Q: The target is a cupin domain protein from Clostridium, with this sequence: MEREKINLFEKTDSVKNLVVKNDSFMSIYLNCKVGEGLPNHTHKKMAQLLVFEGKLKVEFEDGGKYELLPGELLSFDSRVMHNVVALEPTKALVTVGL

The starting design is a 65-residue minibinder: SEEELVELVKAVFKKMGISEERSEKVIKVWKKDFGFEREYVLRAVNNPDLMKGILDILQLVVDNQ

Backbone model:
């Protein structure tokens, strides 16, 4: 069984960094300036978004809006179309089931 | 059918300037990781902003395999 330790904060070259992908889930590390994030999209499974630093706004097509601060986690159904936008320089991790 | 959905997506990708080879890789990831259900695919085919957003993330996965 494979194990992998990853330092997320060392990933500084891109806004979106695919850091984990296996048969069960994938994780994208977000390293965002103000206004950067994830465009409107959908996935198939449940997802979670965890903020380490900064502030993220998450908007859902059904009108749901959430602002996440460091230490906050949002669990959600990724089939609902959504976007993610940094309101401050932000470090966060998105994990979605596969 | 899934074959019909694939052809619709390929047509959109061609208009966006994506090569046939690249399109096949992207669609394979879409089926495996994002779900290739009729409702979701047709929404993207009919919504250029959604297609662009999904494609942005799909290509991230393709480029890291």
């Amino acid at each position: 069984m494979e194990r992998e330790k990853i330092n997320l904060f060392e990933k500084t070259d891109s806004v979106k960094n695919l850091v984990v992908k296996n048969d069960s889930f994938m994780s994208i590390y977000l390293n965002c300036k103000v206004g950067e994030g994830l465009p409107n999209h959908t996935h198939k499974k449940m997802a979670q978004l965890l903020v380490f630093e900064g502030k993220l706004k998450v908007e859902f097509e059904d009108g749901g809006k959430y602002e996440l601060l460091p230490g906050e986690l949002l669990s959600f159904d990724s089939r609902v179309m959504h976007n993610v936008v940094a309101l401050e320089p932000t470090k966060a991790l998105v994990t979605v089931g596969l | 059918s899934e074959e019909e959905l694939v052809e619709l997506v390929k047509a959109v990708f061609k208009k966006m300037g994506i090569s046939e080879e690249r399109s096949e890789k992207v669609i394979k990831v879409w089926k495996k990781d994002f779900g290739f259900e009729r409702e979701y695919v047709l929404r993207a085919v009919n919504n250029p902003d959604l297609m662009k957003g999904i494609l942005d993330i799909l290509q991230l996965v393709v480029d890291n395999q």

Where do they meet?

A: The target offers strand residues, including Lys16, Leu18, Lys21, Met26 and Ile28, and loop residues, including Leu38 through Lys44, Glu61, Arg79 and Met81. The binder faces them with helices 2, 3 and 4. All structures and outcomes here are computed, so statements about binding describe predicted interface quality without experimental support. Each candidate is compared with the template, the best design so far.

Q: What comes of changing the binder's Arg43 to Lys and Ile57 to Leu?

A: Predicted binding is stronger, and this becomes the template. On helix 3, Lys43 keeps arginine's salt bridge to target Glu61. On helix 4, Leu57 still touches target His41 and adds Lys16 and Pro39. Binder Tyr40 gains contacts with target Asn40, His41 and Met81, while binder Leu50 leaves His41. Leucine branches farther from the backbone and may fit better, but neither substitution can be credited alone.

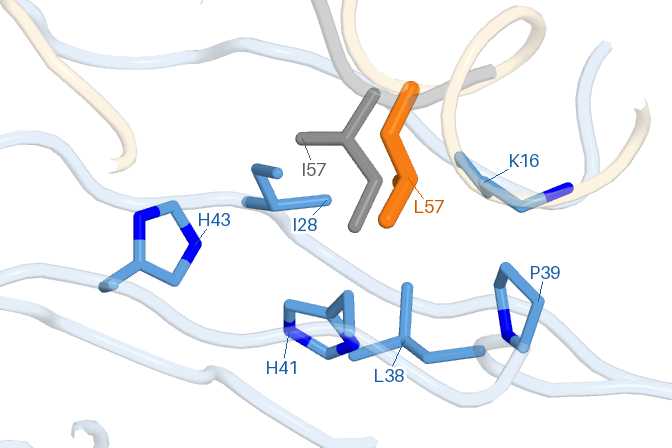
Ile57 to Leu, with the old side chain gray, the new one orange and target residues blue, including Lys16, Pro39 and His41. These views use one predicted model apiece and draw its polar contacts as dashes; only those that persist from model to model count as bonds in the text.

Q: How about Tyr40 to Arg with Asp56 to Asn?

A: The pair is expected to hurt. Tyr40 lies against target His41, Thr42 and Met81 and hydrogen-bonds to the Asn40 backbone; arginine instead meets target Arg79 and the His43 backbone. On helix 4, Asn56 reduces a salt bridge with target Lys16 to a hydrogen bond. Lost aromatic packing or lost charge could be responsible.

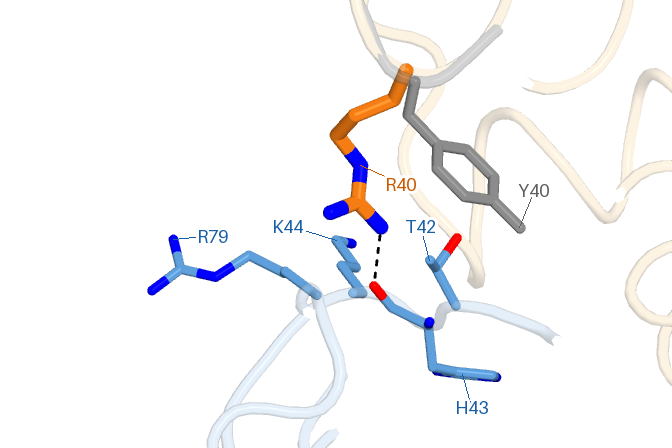
Tyr40 to Arg, with the old binder laid onto the new pose, near target Thr42, His43, Lys44 and Arg79.

Q: And Leu57 to His?

A: This candidate underperforms in silico. Histidine keeps the contact with target His41 but loses Lys16 and Pro39, suggesting that a polar ring fills this space less well than leucine.

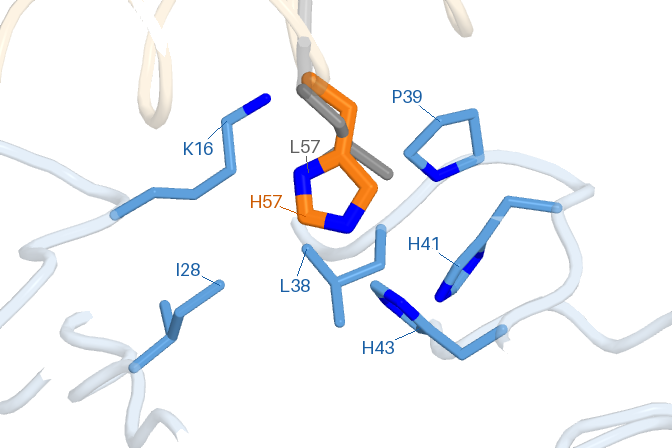
Leu57 to His, beside target Lys16, Pro39 and His41.

Q: What do Leu50 to Ile and Leu57 to Arg do together?

A: Predicted binding is far weaker. No reliable bound arrangement emerges, so the new contacts are unknown. In the template, Leu50 on helix 4 rests against target Asn40, and Leu57 touches target Lys16. Arginine might bring like charges together there, though the effects of the substitutions cannot be separated.

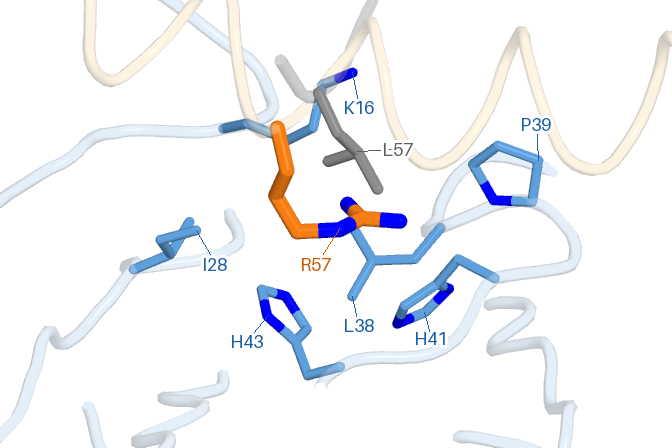
Leu57 to Arg, with target Lys16, Ile28, Pro39 and His41.

Q: What about Tyr40 to Met with Leu60 to Ala?

A: That makes a much poorer predicted binder, which cannot be placed with confidence. Methionine lacks tyrosine's ring and hydroxyl, while alanine is probably too short to replace Leu60, on helix 4, against target Lys16 and Leu18. Either loss could matter.

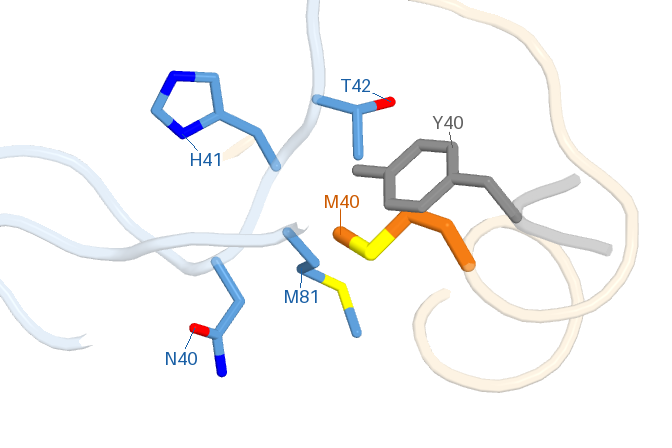
Tyr40 to Met, with target Asn40, His41, Thr42 and Met81.

Q: How does Asp33 to Ser fare?

A: It is predicted to weaken binding greatly, leaving the complex uncertain. Asp33, on helix 2, forms a salt bridge with target Lys21, touches Leu98 and uses its own backbone to hydrogen-bond with target His43. Neutral serine cannot supply the charge pairing, a likely reason for the drop.

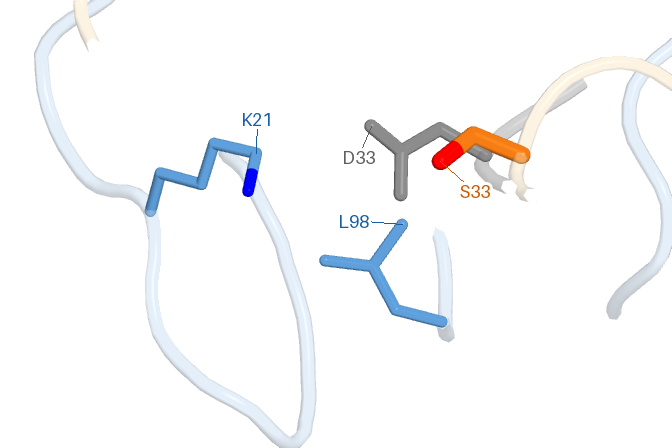
Asp33 to Ser, with target Lys21 and Leu98.

Q: And Leu57 to Val?

A: It underperforms badly in silico, with no dependable placement on the target. Valine is hydrophobic too, but it is shorter and branches next to the backbone, so it may fail to span target Lys16, Pro39 and His41 as leucine does.

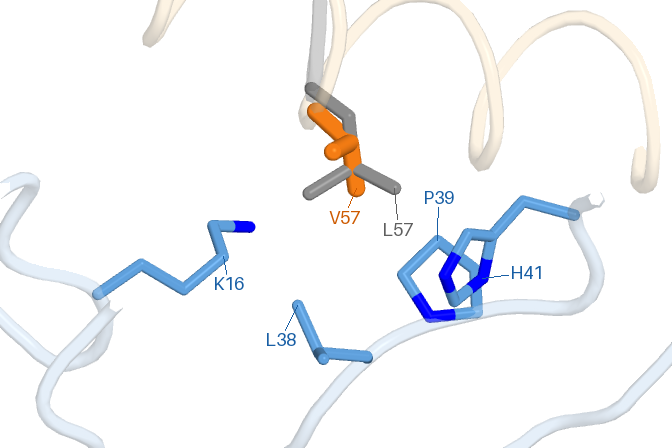
Leu57 to Val, with target Lys16, Leu38, Pro39 and His41.

Q: What does Phe34 to Trp do?

A: It is expected to help, and it joins the template. On helix 2, tryptophan preserves phenylalanine's packing against target Met26 and His43 and adds a hydrogen bond to the target's Thr42 backbone. Its ring NH, a donor phenylalanine lacks, plausibly explains the gain. Other contacts shift too: binder Asp49 hydrogen-bonds to target Asn40, and binder Leu50 and Ile54 settle against target His41. Meanwhile, binder Tyr40 lets go of target Asn40 and His41, and binder Asp33 loses its bond to target His43.

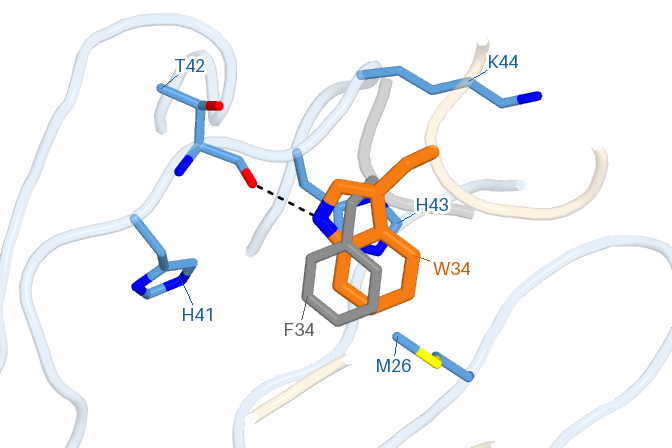
Phe34 to Trp, near target Met26, Thr42 and His43.

Q: What does Leu57 to Val give on this template?

A: Again, predicted binding is much weaker and the bound structure is unresolved. Here Leu57 lies against target Lys16 and His41, and Trp34 apparently cannot compensate for shortening it.

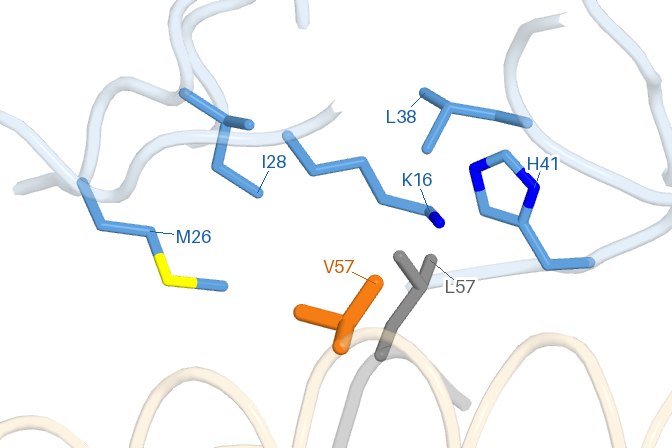
Leu57 to Val, with target Lys16, Met26, Ile28 and His41.

Q: How about Leu50 to Phe with Leu57 to Gly?

A: This is expected to hurt severely, and no trustworthy pose results. Glycine removes the side chain that meets target Lys16 and His41 and tends to destabilize helices. Phenylalanine adds bulk where Leu50 meets target His41 and Met81. Both could contribute.

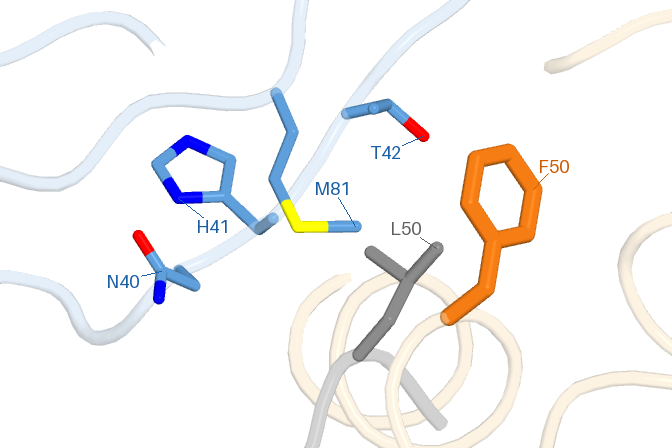
Leu50 to Phe, with target Asn40, His41, Thr42 and Met81.

Q: And Leu60 to Met?

A: Predicted binding is about the same, so the template keeps leucine. Both side chains nestle against target Leu18 and Ile28, suggesting that this hydrophobic patch accepts different shapes of similar size.

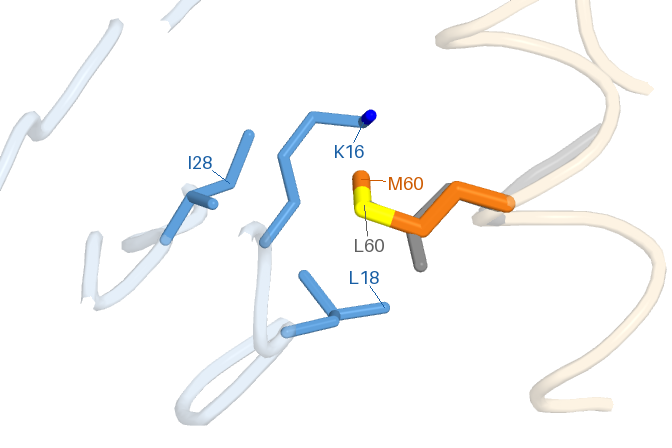
Leu60 to Met, beside target Lys16, Leu18 and Ile28.

Q: What happens with Lys43 to Leu?

A: The candidate is a far poorer predicted binder, with its position on the target in doubt. Leucine cannot replace the salt bridge to target Glu61. Both arginine and lysine form it, so positive charge seems to be what counts.

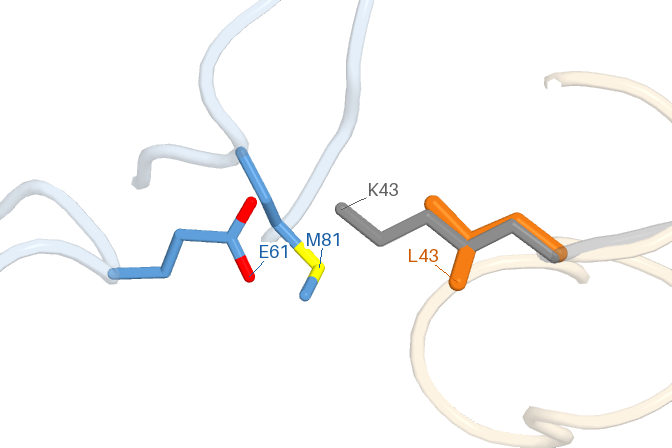
Lys43 to Leu, with target Glu61 and Met81.

Q: What about Asp56 to Ile?

A: It is predicted to weaken binding sharply. Isoleucine touches target Lys16 and Pro39 but gives up the salt bridge to that lysine. Binder Lys43 also loses target Glu61, and binder Leu57 loses target Lys16. Hydrophobic contact appears a poor exchange for charge pairing here.

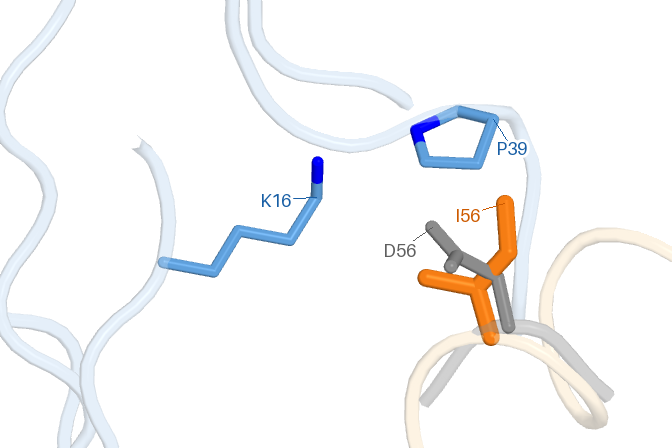
Asp56 to Ile, beside target Lys16 and Pro39.

Q: How does Asp33 to Ser do with Trp34 present?

A: It again underperforms by a wide margin in silico, without a convincing bound structure. The template's aspartate pairs with target Lys21 and touches Leu98, and the repeated result supports reading it as an anchor.

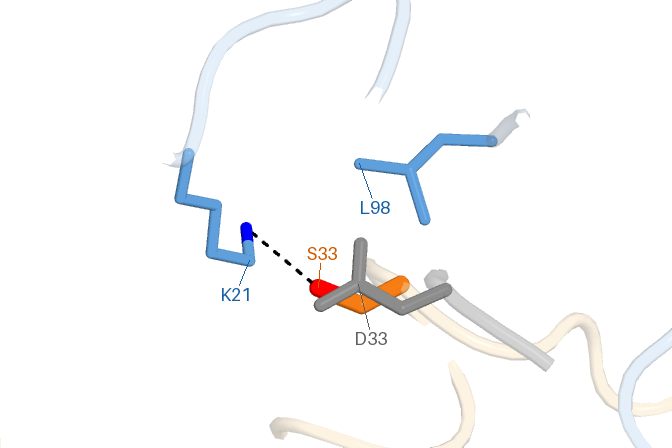
Asp33 to Ser, shown with target Lys21 and Leu98.

Q: And Leu50 to Phe alone?

A: Predicted binding is far weaker. The ring keeps leucine's contacts with target His41 and Met81 and adds Thr42, but binder Asp49 loses its hydrogen bond to target Asn40, and binder Leu57 leaves target Lys16. The extra bulk may nudge helix 4 out of its fit.

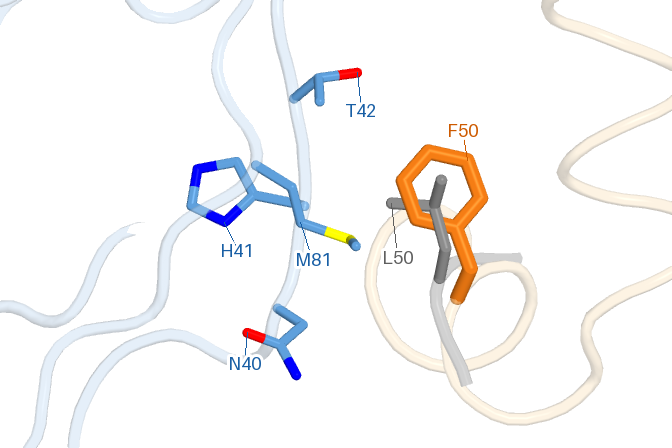
Leu50 to Phe, near target Asn40, His41, Thr42 and Met81.

Q: What about Leu50 to Arg?

A: This is also expected to hurt greatly. Arginine retains target Met81, loses His41 and forms a salt bridge with Glu61. However, binder Lys43 loses its own bridge to that glutamate, so the new charge may merely compete for a partner. Binder Ile54 and Leu57 also part from target His41 and Lys16, respectively.

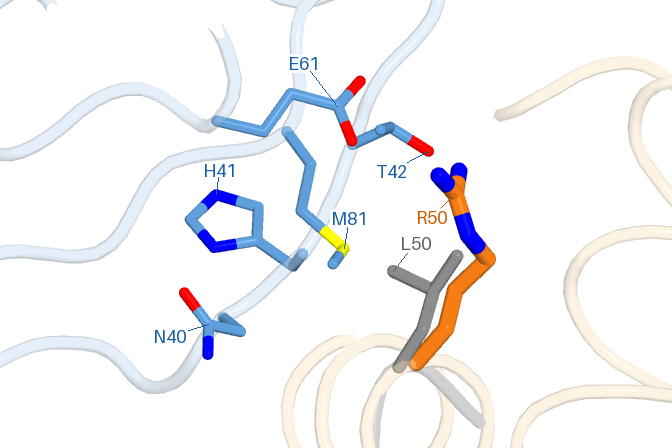
Leu50 to Arg, near target His41, Glu61 and Met81.

Q: How does Ile54 to Gln fare?

A: It is predicted to strengthen binding greatly, and the candidate becomes the template. Isoleucine, on helix 4, simply rests against target His41. Glutamine keeps that contact, reaches target Thr42 and hydrogen-bonds to both its backbone and its side chain. The amide probably satisfies polar groups on this loop that a hydrocarbon cannot.

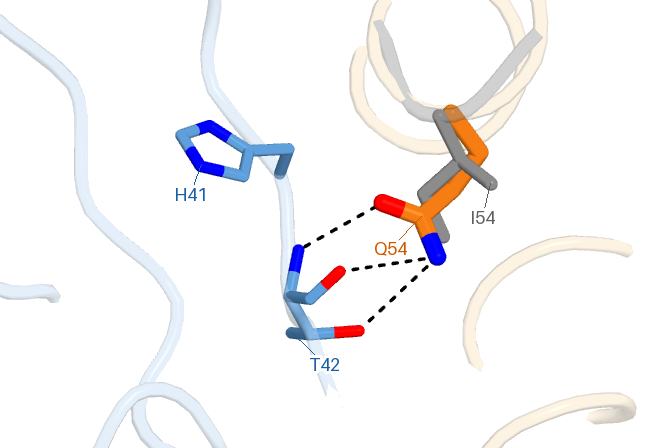
Ile54 to Gln, beside target His41 and Thr42.

Q: And Trp34 to Phe with Leu50 to Glu?

A: The result is a much poorer predicted binder. Phenylalanine still meets target Met26 and His43 but trades the Thr42 hydrogen bond for one between its own backbone and that of target Lys44. Glutamate only grazes target Asn40 and Met81, giving up leucine's packing. Binder Gln54 loses part of its hold on target Thr42, and binder Asp49 loses target Asn40. New contacts from binder Lys32 and Tyr40 apparently do not compensate, and neither substitution can be singled out.

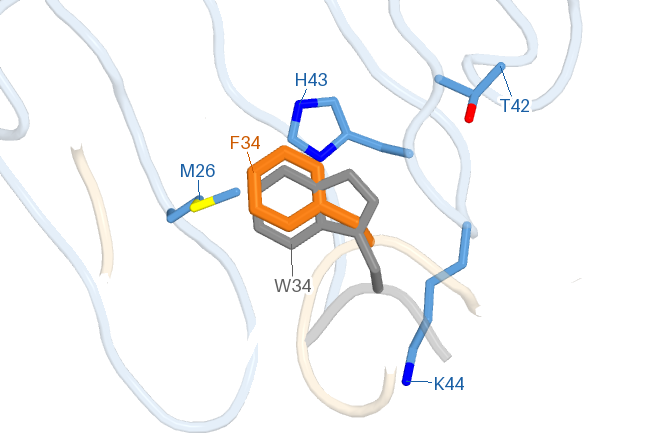
Trp34 to Phe, near target Met26, Thr42, His43 and Lys44.

Q: Which design comes out best overall?

A: The one carrying Phe34 to Trp, Arg43 to Lys, Ile54 to Gln and Ile57 to Leu. It far outperforms the starting design in silico, and its interface is confidently predicted. Its sequence is: SEEELVELVKAVFKKMGISEERSEKVIKVWKKDWGFEREYVLKAVNNPDLMKGQLDLLQLVVDNQ

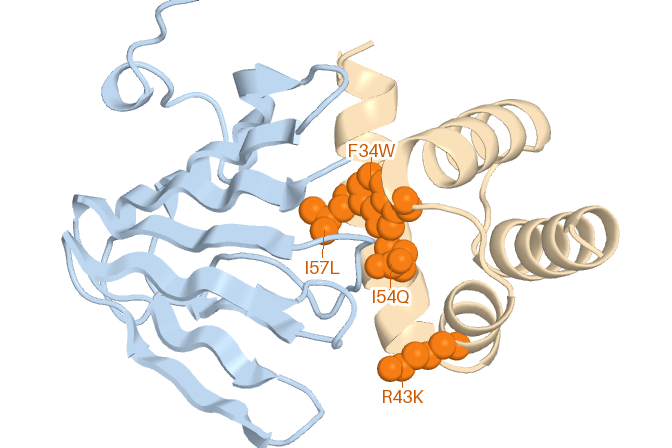
The final complex, with the target pale blue, the binder pale orange and side chains that differ from the start as orange spheres.

Q: So what does this target want from a binder?

A: The predictions favor complementary charges: binder Asp33 opposite target Lys21, binder Asp56 opposite target Lys16, and a positive residue at binder position 43 opposite target Glu61. They also favor side chains that pack while hydrogen-bonding to target Thr42, as binder Trp34 and especially Gln54 do.

Along helix 4, they prefer leucine at position 50, against target His41 and Met81, and at 57, against target Lys16 and His41. Position 60 takes leucine or methionine over target Leu18 and Ile28. They argue against neutralizing the salt bridges, putting aromatic or charged residues at 50, or making 57 smaller or polar, and they suggest that a new contact is worth little if it costs its neighbors theirs.